The target is a Reelin domain-containing protein from the single-celled ciliate Stentor coeruleus, and the sequence shown may be only one domain of it. The binder is a nanobody of 116 residues, and both chains are numbered sequentially from their first residue.

Target sequence: MLAYLVFLLYQANSSATIENRINLAIGSNCGSSATYQVTSFIVSPWPISPGEVGEIIMTGTFHDTVHVDEIFILTTYNSESTSVNTIEVQQTFNAGTTKEFQFRNQFSNKQGSYLSKVELVTSTPISCWQFAYTLDD

Starting nanobody: EVQLQASGGGLVQAGGSLRLSCAASRSILKYFDMGWYRQAPGKQRELVASISTWGDTNYPDSVKGRFAISRDNAENTVYLQMNSLKPEDTAVYYCNTSREGGESFWGQGTQVTVSS

A model of the two together, with the target as the first chain:
């Protein structure tokens, strides 16, 4: 009984630690708010190819009860122009909730340097995660 | 992708009025500061009105008291009311969204021509 319980706790801790290290390899925090604190951010496939549809999986914890309106994906091309895509959420999340958001993103087929920001938005952004990439032919 | 469409330009006599509209293709304008800019041939683009997400407005002295920016978040549209128009107001007018952090994107321009 006791050895079985210790084994389950060990397995859970090991898996979480490994995933956290791997999942924080892409991008960085860009927000001043910790209302939704990102703990894992994955883009698959990575590195992304020009024109590819990638899967984005963002996990984090809500520290306040909030109603999330949308996810914004703001992509700046060559530090010159920004585009915005939106994904509707329209859901309330309680403080203490860990939530995974999973969605697809159409990446440009145009050569250059990109910075994408992924935000959870209420009346203002409550989370920001950014990742940079280069698309080459 | 969100797009901005500016409209309402045209030819007007000096002293007249025009109302420009800027509509977004998605319901996003309540999340952005909005601005109207103009560019005359051979000149740099200049700000003529801004409105924050909180409703605070700002105008340069050249248009203060004559131009009024407003936003209608329910219609996802920003307006520029231009009164007492002068020939020197002749330009292409652009709407822009912007935020803290430097993100901004532009709509297509609309021509305003003020004849004397």
């Amino acid at each position: 009984m006791l050895a079985y319980l210790v084994f389950l706790l060990y397995q859970a801790n090991s898996s979480a630690t490994i995933e956290n290290r791997i999942n924080l390899a892409i991008g960085s925090n860009c927000g001043s708010s910790a209302t939704y604190q990102v703990t894992s951010f994955i883009v698959s496939p990575w590195p992304i190819s020009p024109g590819e549809v990638g899967e984005i999986i963002m996990t984090g914890t809500f520290h306040d009860t909030v109603h999330v309106d949308e996810i914004f994906i703001l992509t700046t091309y060559n530090s010159e122009s920004t585009s915005v895509n939106t994904i509707e959420v329209q859901q309330t999340f309680n403080a203490g909730t860990t939530k995974e958001f999973q969605f697809r993103n159409q990446f440009s087929n145009k050569q250059g340097s990109y910075l994408s920001k992924v935000e959870l938005v209420t009346s203002t952004p409550i989370s920001c995660w950014q990742f940079a990439y280069t698309l080459d032919d | 992708e969100v797009q901005l469409q500016a409209s309402g330009g045209g030819l007007v006599q000096a002293g007249g009025s025009l109302r420009l509209s800027c509509a977004a293709s998605r319901s996003i304008l309540k999340y952005f500061d909005m601005g109207w800019y103009r560019q005359a041939p051979g000149k740099q683009r200049e700000l003529v009105a801004s409105i924050s997400t909180w409703g605070d407005t700002n105008y340069p002295d050249s248009v203060k008291g004559r131009f009024a920016i407003s936003r209608d978040n329910a219609e996802n549209t920003v307006y520029l009311q231009m009164n007492s128009l002068k020939p020197e107001d002749t330009a292409v007018y652009y709407c822009n969204t912007s935020r803290e952090g430097g993100e901004s994107f532009w709509g297509q321009g609309t021509q305003v021509t003020v004849s004397s």

The site on the target is mostly β-strand. D69, E70, F72 and L74 lie in strands, as do T82 to T86, E119 and V121, while T122, S123 and P125 sit in loops. It therefore offers nonpolar patches (F72, L74, V84, V121) beside acidic residues (D69, E70, E119).

In the starting nanobody, CDR1 covers F72: I28, Y31 and F32 all rest against it. Y31 also hydrogen-bonds to D69 and touches V121 and S123, and F32 reaches L74. In CDR3, R99 forms a salt bridge with E119 and contacts L74. E103 pairs with K117 of the target but lies close to the like-charged E119, and F105 rests on V84. The framework contributes E1, at S83 and N85, and V2, at V84.

Everything reported here is calculated: a model supplies the structures and also the ranking of each mutant, and no experiment stands behind either. Each mutant is compared with the baseline, the best design at that point.

### Trial 1: Y31D

The mutation Y31D, in CDR1, is predicted to diminish binding greatly, so the baseline stays as it is. Y31 hydrogen-bonds to the target's D69 and lies against F72, V121 and S123. The model cannot place the mutant reliably, so no contacts can be read for D31. A likely reason is charge: an aspartate brings a negative group towards the acidic D69 and gives up the aromatic ring that covers F72.

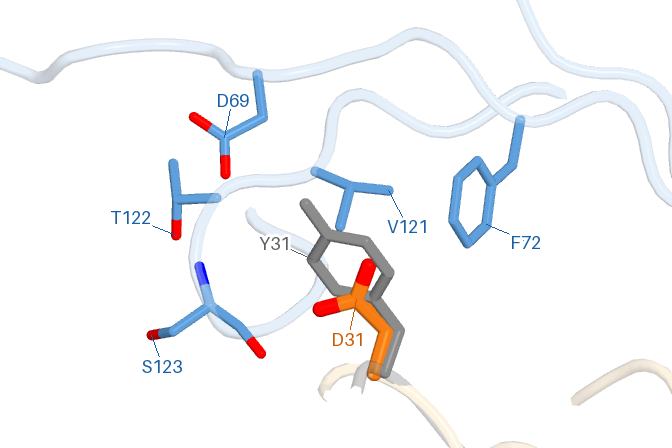
Y31D, with the old side chain in gray, the new one in orange and target residues D69, F72, V121, T122 and S123 in blue; the mutant is laid onto the earlier design's pose. In every panel, a dashed line is a polar contact in that particular model; a bond that most other predictions lack is treated as absent in the text.

### Trial 2: G102F

With G102F, in CDR3, predicted affinity is lower, and the baseline is kept. G102 makes no lasting contact with the target, so no interaction is lost directly. The mutant's own placement is too uncertain to show what F102 does. Perhaps the large ring is simply too bulky for a spot where glycine has no side chain.

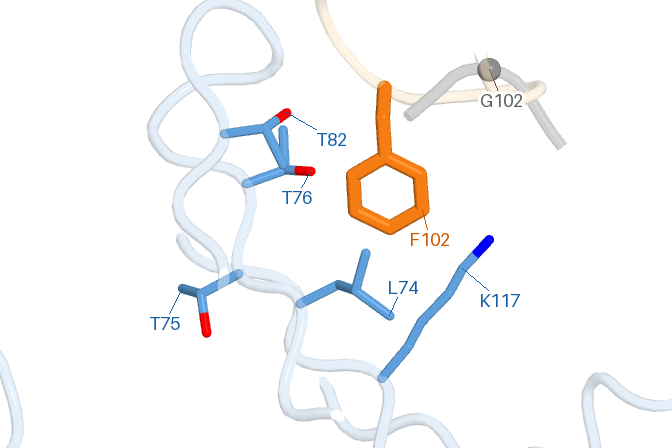
G102F in CDR3, near target residues L74, T75, T76, T82 and K117.

### Trial 3: F105R

Replacing the CDR3 phenylalanine by arginine, F105R, makes predicted affinity much lower. The baseline does not change. F105 rests on V84 of the target, a nonpolar contact. The pose of the mutant is unreliable, but the chemistry suggests a mismatch, since a charged arginine gains little from facing a valine.

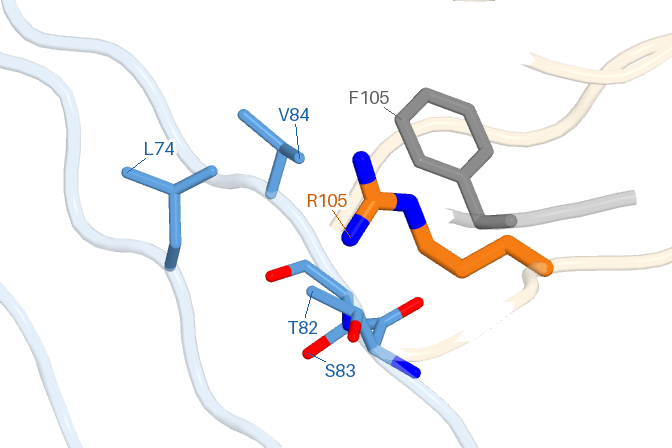
F105R, laid onto the earlier design's pose, beside target residues L74, T82, S83 and V84.

### Trial 4: L29F and E100R

This mutant carries L29F in CDR1 and E100R in CDR3, and together they are predicted to diminish binding. The baseline remains in place. Neither L29 nor E100 has a steady contact with the target, and the mutant is not placed confidently enough to reveal new ones. The contacts thus leave the result unexplained, and the two mutations cannot be told apart.

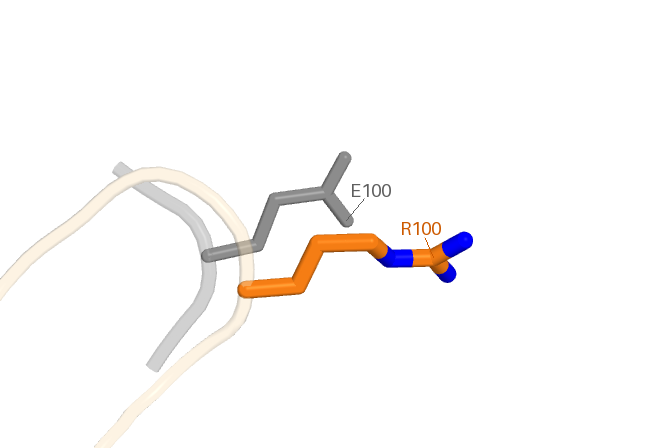
E100R in CDR3, where no target residue is close enough to be drawn.

### Trial 5: Y31E and R99K

Y31E in CDR1 is combined with R99K in CDR3, and predicted affinity falls sharply; the baseline stands. Before the change, Y31 holds D69, F72, V121 and S123, while R99 forms its salt bridge with E119 and touches L74. No trustworthy pose shows what replaces them. Lysine keeps the positive charge at 99, whereas glutamate puts a negative one near D69, so the acid may well do much of the harm, as Y31D alone also does badly. The share due to R99K remains open.

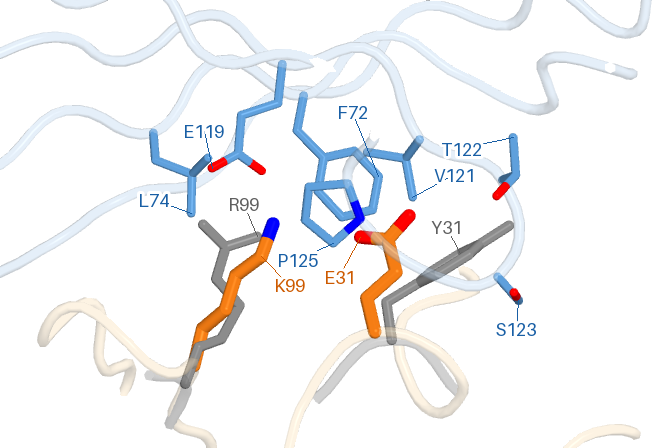
Y31E and R99K, laid onto the earlier design's pose, with target residues F72, L74, E119, V121, T122, S123 and P125.

### Trial 6: L29I and S104I

L29I, in CDR1, and S104I, in CDR3, are together predicted to boost binding, and this mutant becomes the new baseline. Residue 29 has no steady contact before or after. S104 only grazes the target's T82, whereas the backbone of I104 hydrogen-bonds with T82, including its backbone. The firmer hold on this strand may explain the gain, though the pair is not separated and L29I could also contribute.

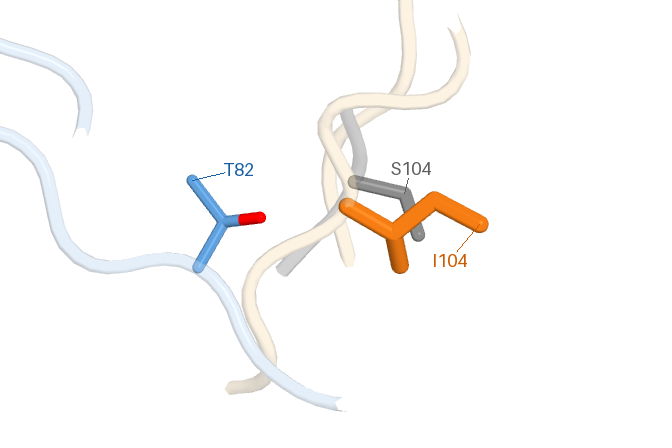
S104I in CDR3, at target residue T82.

### Trial 7: Y31K and F32L

Two neighbours in CDR1 change here, Y31K and F32L, and binding is predicted to diminish greatly. The baseline is retained. In it, the Y31 side chain also hydrogen-bonds to the backbone of T122, in addition to its contacts with D69, F72, V121 and S123, and F32 covers F72 and L74. The mutant's pose cannot be trusted. Both mutations remove an aromatic ring from the surface around F72, which probably weakens the packing there, but the blame cannot be divided.

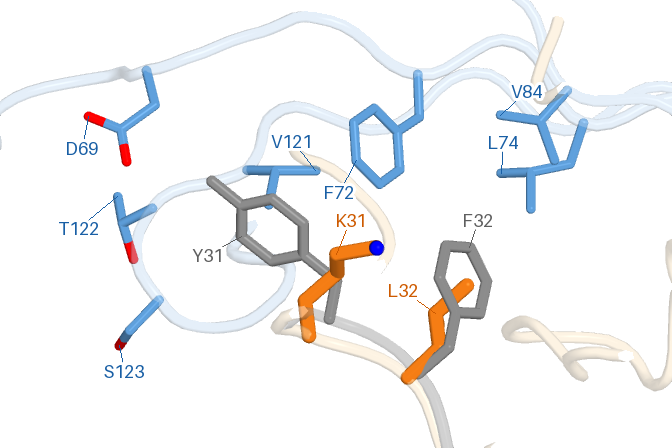
Y31K and F32L, laid onto the earlier design's pose, with target residues D69, F72, L74, V84, V121, T122 and S123.

### Trial 8: F32D

For F32D, a single mutation in CDR1, predicted affinity is far lower, and the baseline is unchanged. F32 lies against the target's F72 and L74, both nonpolar. No reliable contacts are available for D32. Putting a charged, water-loving group against such a greasy surface is the probable cause.

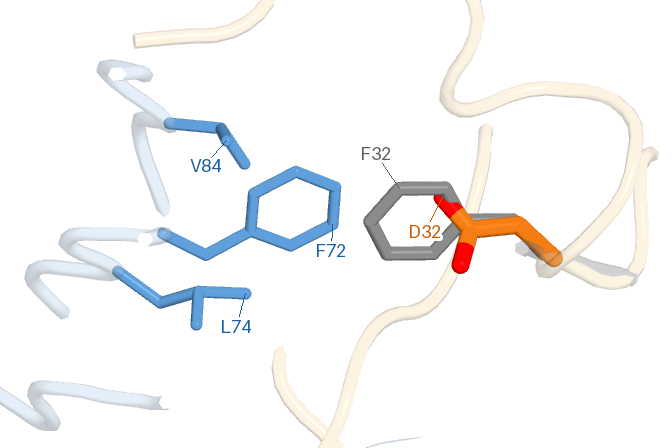
F32D, laid onto the earlier design's pose, facing target residues F72, L74 and V84.

### Trial 9: I104D

I104D, in CDR3, is predicted to diminish binding severely, so the baseline keeps its isoleucine. The backbone of I104 hydrogen-bonds with T82, and the model does not show with any confidence whether D104 preserves this. Since the mutation swaps a nonpolar side chain for a charged one, the position may not tolerate a negative charge beside this strand.

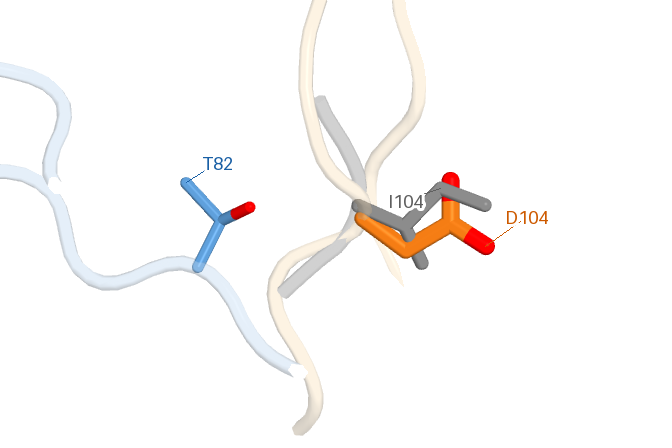
I104D, laid onto the earlier design's pose, at target residue T82.

### Trial 10: Y31F and F105P

Y31F in CDR1 and F105P in CDR3 are made together, and the mutant's predicted affinity is much lower. The baseline carries on. Phenylalanine keeps the ring of Y31 but has no hydroxyl, so it cannot make the side-chain hydrogen bonds to D69 and T122. F105 lies on T82 and V84 in the baseline, and proline offers less nonpolar surface. Either loss could matter; the pair does not say which, and the pose is unclear.

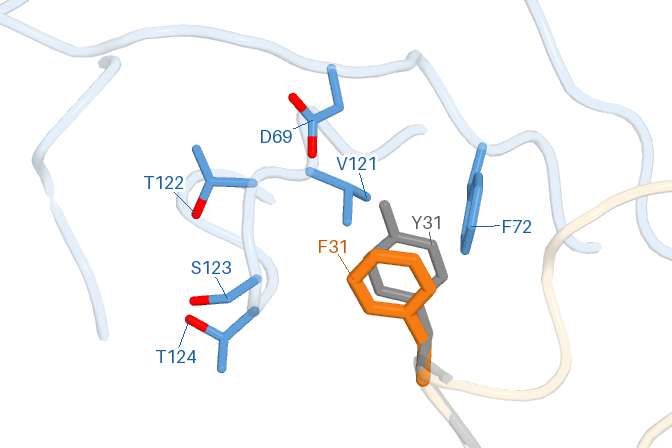
Y31F in CDR1, laid onto the earlier design's pose, with target residues D69, F72, V121, T122, S123 and T124.

### Trial 11: Y31M

Y31M, in CDR1, stands alone in this mutant, and binding is predicted to diminish greatly; the baseline holds. Methionine is nonpolar and could in principle still cover F72 and V121. It cannot replace the tyrosine's hydrogen bonds to D69 and to the backbone of T122, which is the likeliest reason for the drop. The new contacts themselves cannot be read.

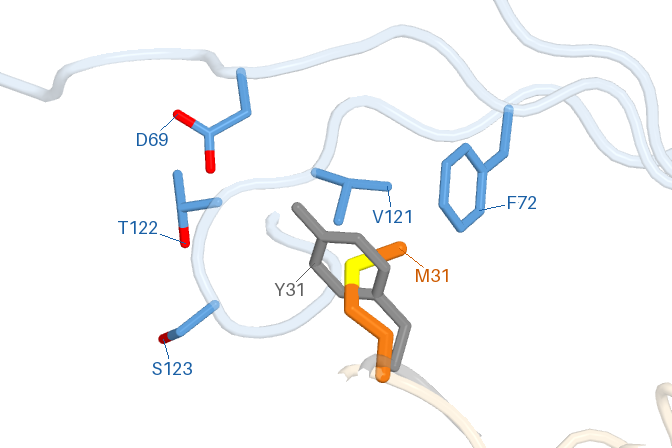
Y31M, laid onto the earlier design's pose, with target residues D69, F72, V121, T122 and S123.

### Trial 12: F105L

Changing F105 to leucine, F105L in CDR3, is predicted to boost binding, and the mutant is the new baseline. The contacts do not obviously account for this, because L105 touches T82 and V84 more lightly than F105 does. Elsewhere, E103 no longer sits close to the like-charged E119. That relief may help, while leucine keeps the position nonpolar.

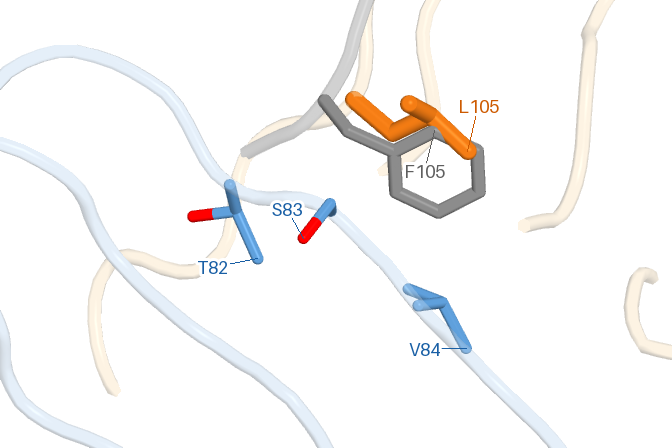
F105L in CDR3, with target residues T82, S83 and V84.

### Trial 13: R26T and Y31S

R26T and Y31S both fall in CDR1, and together they make predicted affinity far lower. The baseline is not replaced. R26 merely brushes T86, while Y31 holds D69, F72, V121, S123 and the backbone of T122. The mutant has no dependable pose. Serine is probably too small to fill the tyrosine's place, though the pairing leaves the role of R26T unproven.

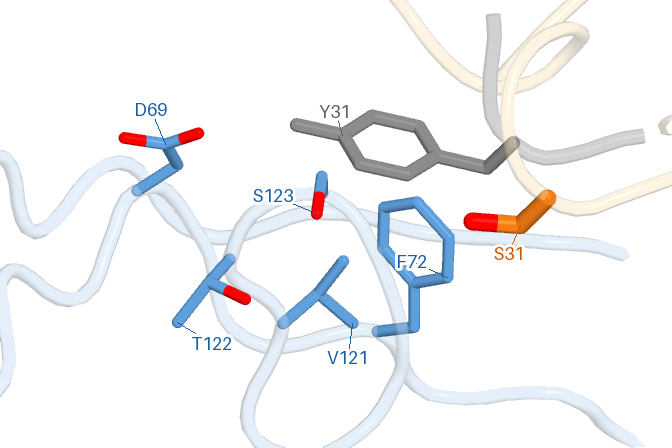
Y31S in CDR1, with target residues D69, F72, V121, T122 and S123.

### Trial 14: S27P and Y31Q

The CDR1 mutations S27P and Y31Q give a mutant with lower predicted affinity, and the baseline stays. Here the new contacts are visible. P27 grazes E70 just as S27 does. Q31 still lies on F72 and V121, and its side chain hydrogen-bonds to the backbone of S123, but the bonds to D69 and T122 are gone. Glutamine seems to be only a partial stand-in, being polar but without a ring, although S27P may also play a part.

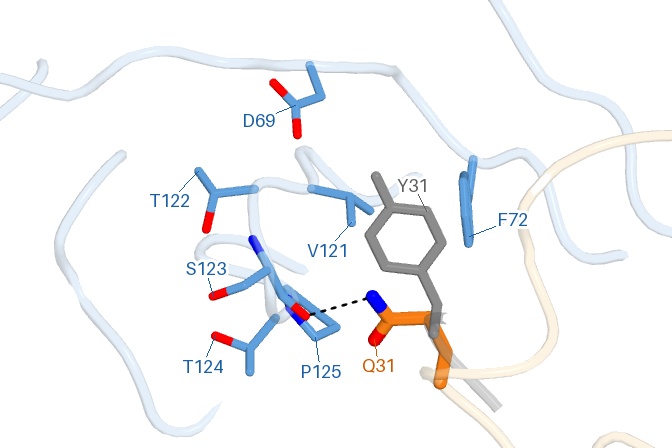
Y31Q in CDR1, with target residues D69, F72, V121, T122, S123, T124 and P125.

### Trial 15: R26T and E103H

With R26T in CDR1 and E103H in CDR3, predicted affinity is essentially unchanged, and the baseline is kept. T26 brushes T86 much as R26 does. E103 loses its salt bridge with K117 and its contacts with L74 and T82, and H103 makes no steady contact. In exchange, Y31 gains E70, I104 gains L74, and L105 settles more firmly on V84. These gains may offset the lost charge pair.

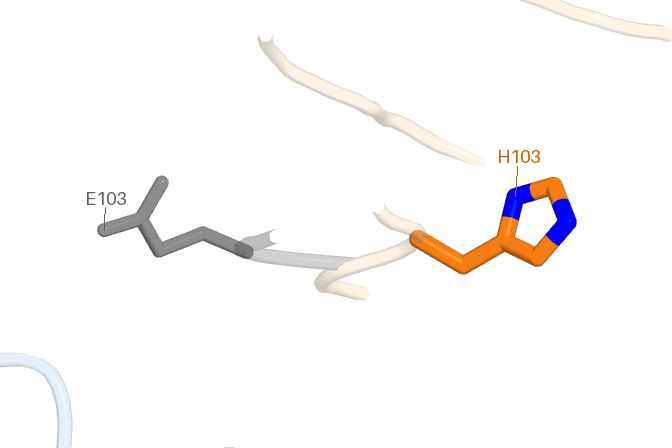
E103H in CDR3, with the old binder laid onto the new pose; no target residue is close enough to be drawn.

### Trial 16: I28F and R99N

I28F, in CDR1, joins R99N, in CDR3, and binding is predicted to diminish greatly. The baseline persists. I28 rests on F72, and R99 forms a salt bridge with E119. Asparagine is uncharged and cannot form that bridge, a plausible cause of the loss, but I28F is not tested apart from it and the pose is uncertain.

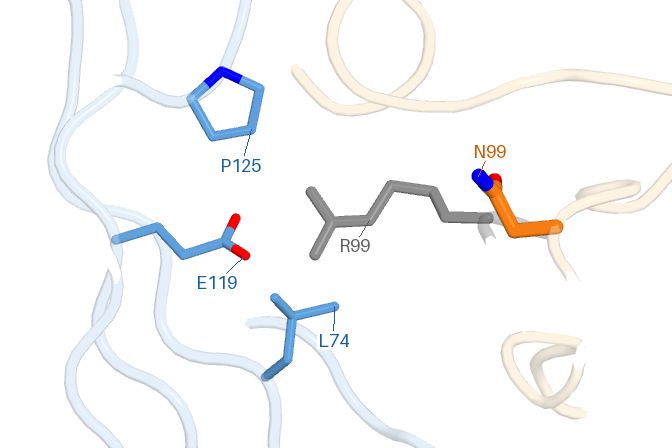
R99N in CDR3, with target residues L74, E119 and P125.

### Trial 17: F32K and G102E

F32K in CDR1 and G102E in CDR3 together leave predicted affinity much lower, so the baseline continues. F32 covers F72 and L74; G102 barely meets T82. Nothing certain can be said of the new contacts. Lysine probably suits the nonpolar patch as poorly as aspartate does, while any effect of G102E stays hidden in the pair.

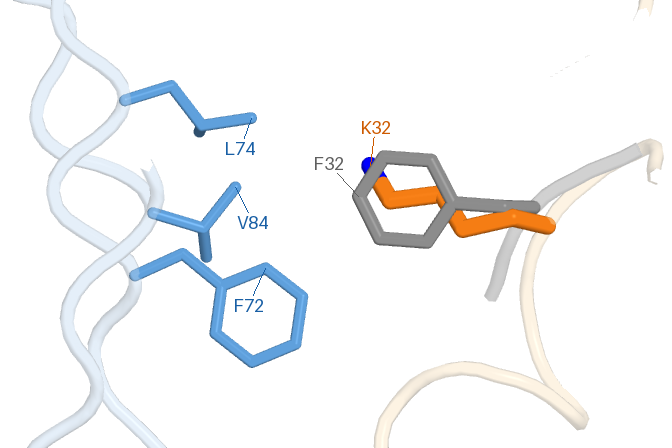
F32K in CDR1, laid onto the earlier design's pose, with target residues F72, L74 and V84.

### Trial 18: S27G and E103S

S27G, in CDR1, and E103S, in CDR3, are together predicted to boost binding, and the mutant becomes the baseline. G27 gives up a faint touch on E70, and S103 gives up the salt bridge with K117 along with the contacts to L74 and T82. Meanwhile Y31 packs against D69, R99 reaches P125, and I104 covers L74. The better fit of these neighbours may outweigh what is lost, but the two mutations are not separated.

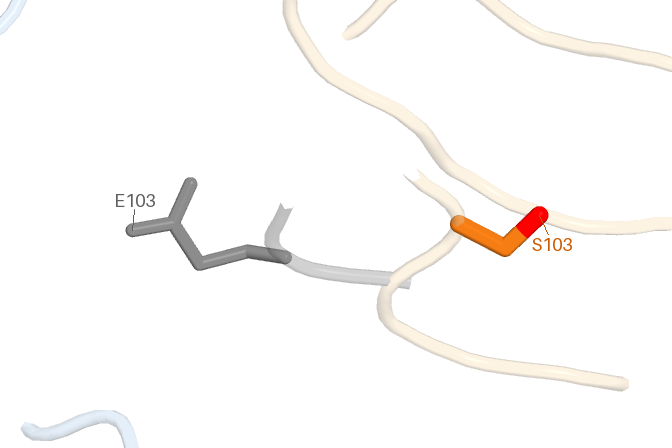
E103S in CDR3, with the old binder laid onto the new pose; no target residue is close enough to be drawn.

The best design overall is this mutant, which carries S27G, L29I, E103S, S104I and F105L. Its predicted affinity is far higher than that of the starting nanobody, and its modelled interface is moderately confident.

Final nanobody: EVQLQASGGGLVQAGGSLRLSCAASRGIIKYFDMGWYRQAPGKQRELVASISTWGDTNYPDSVKGRFAISRDNAENTVYLQMNSLKPEDTAVYYCNTSREGGSILWGQGTQVTVSS

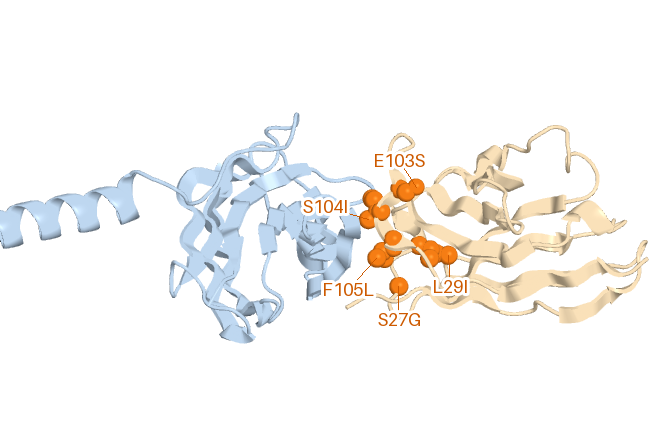
The whole final complex, with the target in pale blue, the binder in pale orange and the side chains that differ from the start as orange spheres.

### What this target wants from a binder

The predictions favor a tyrosine at binder position 31 above all. It combines a ring against F72 and V121 with hydrogen bonding to D69, and every replacement tried there does worse, including D and M on their own. Position 32 favors an aromatic residue over F72: aspartate alone is harmful, and lysine and leucine fail in pairs. At 99, an arginine facing E119 is the best supported choice, though K and N are only tested alongside other mutations.

Along the T82 to V84 strand, nonpolar side chains are favored. Isoleucine suits 104, where aspartate fails, and leucine suits 105, where arginine fails. Position 103 does not need its charge, since the salt bridge with K117 can go without a predicted penalty in the pairs tested. Glycine looks best kept at 102. E1 and V2 hold S83, V84 and N85 throughout but are never varied, so their importance is untested.

What the predictions advise against is acid near D69, charge against F72, L74 or V84, and bulk at 102.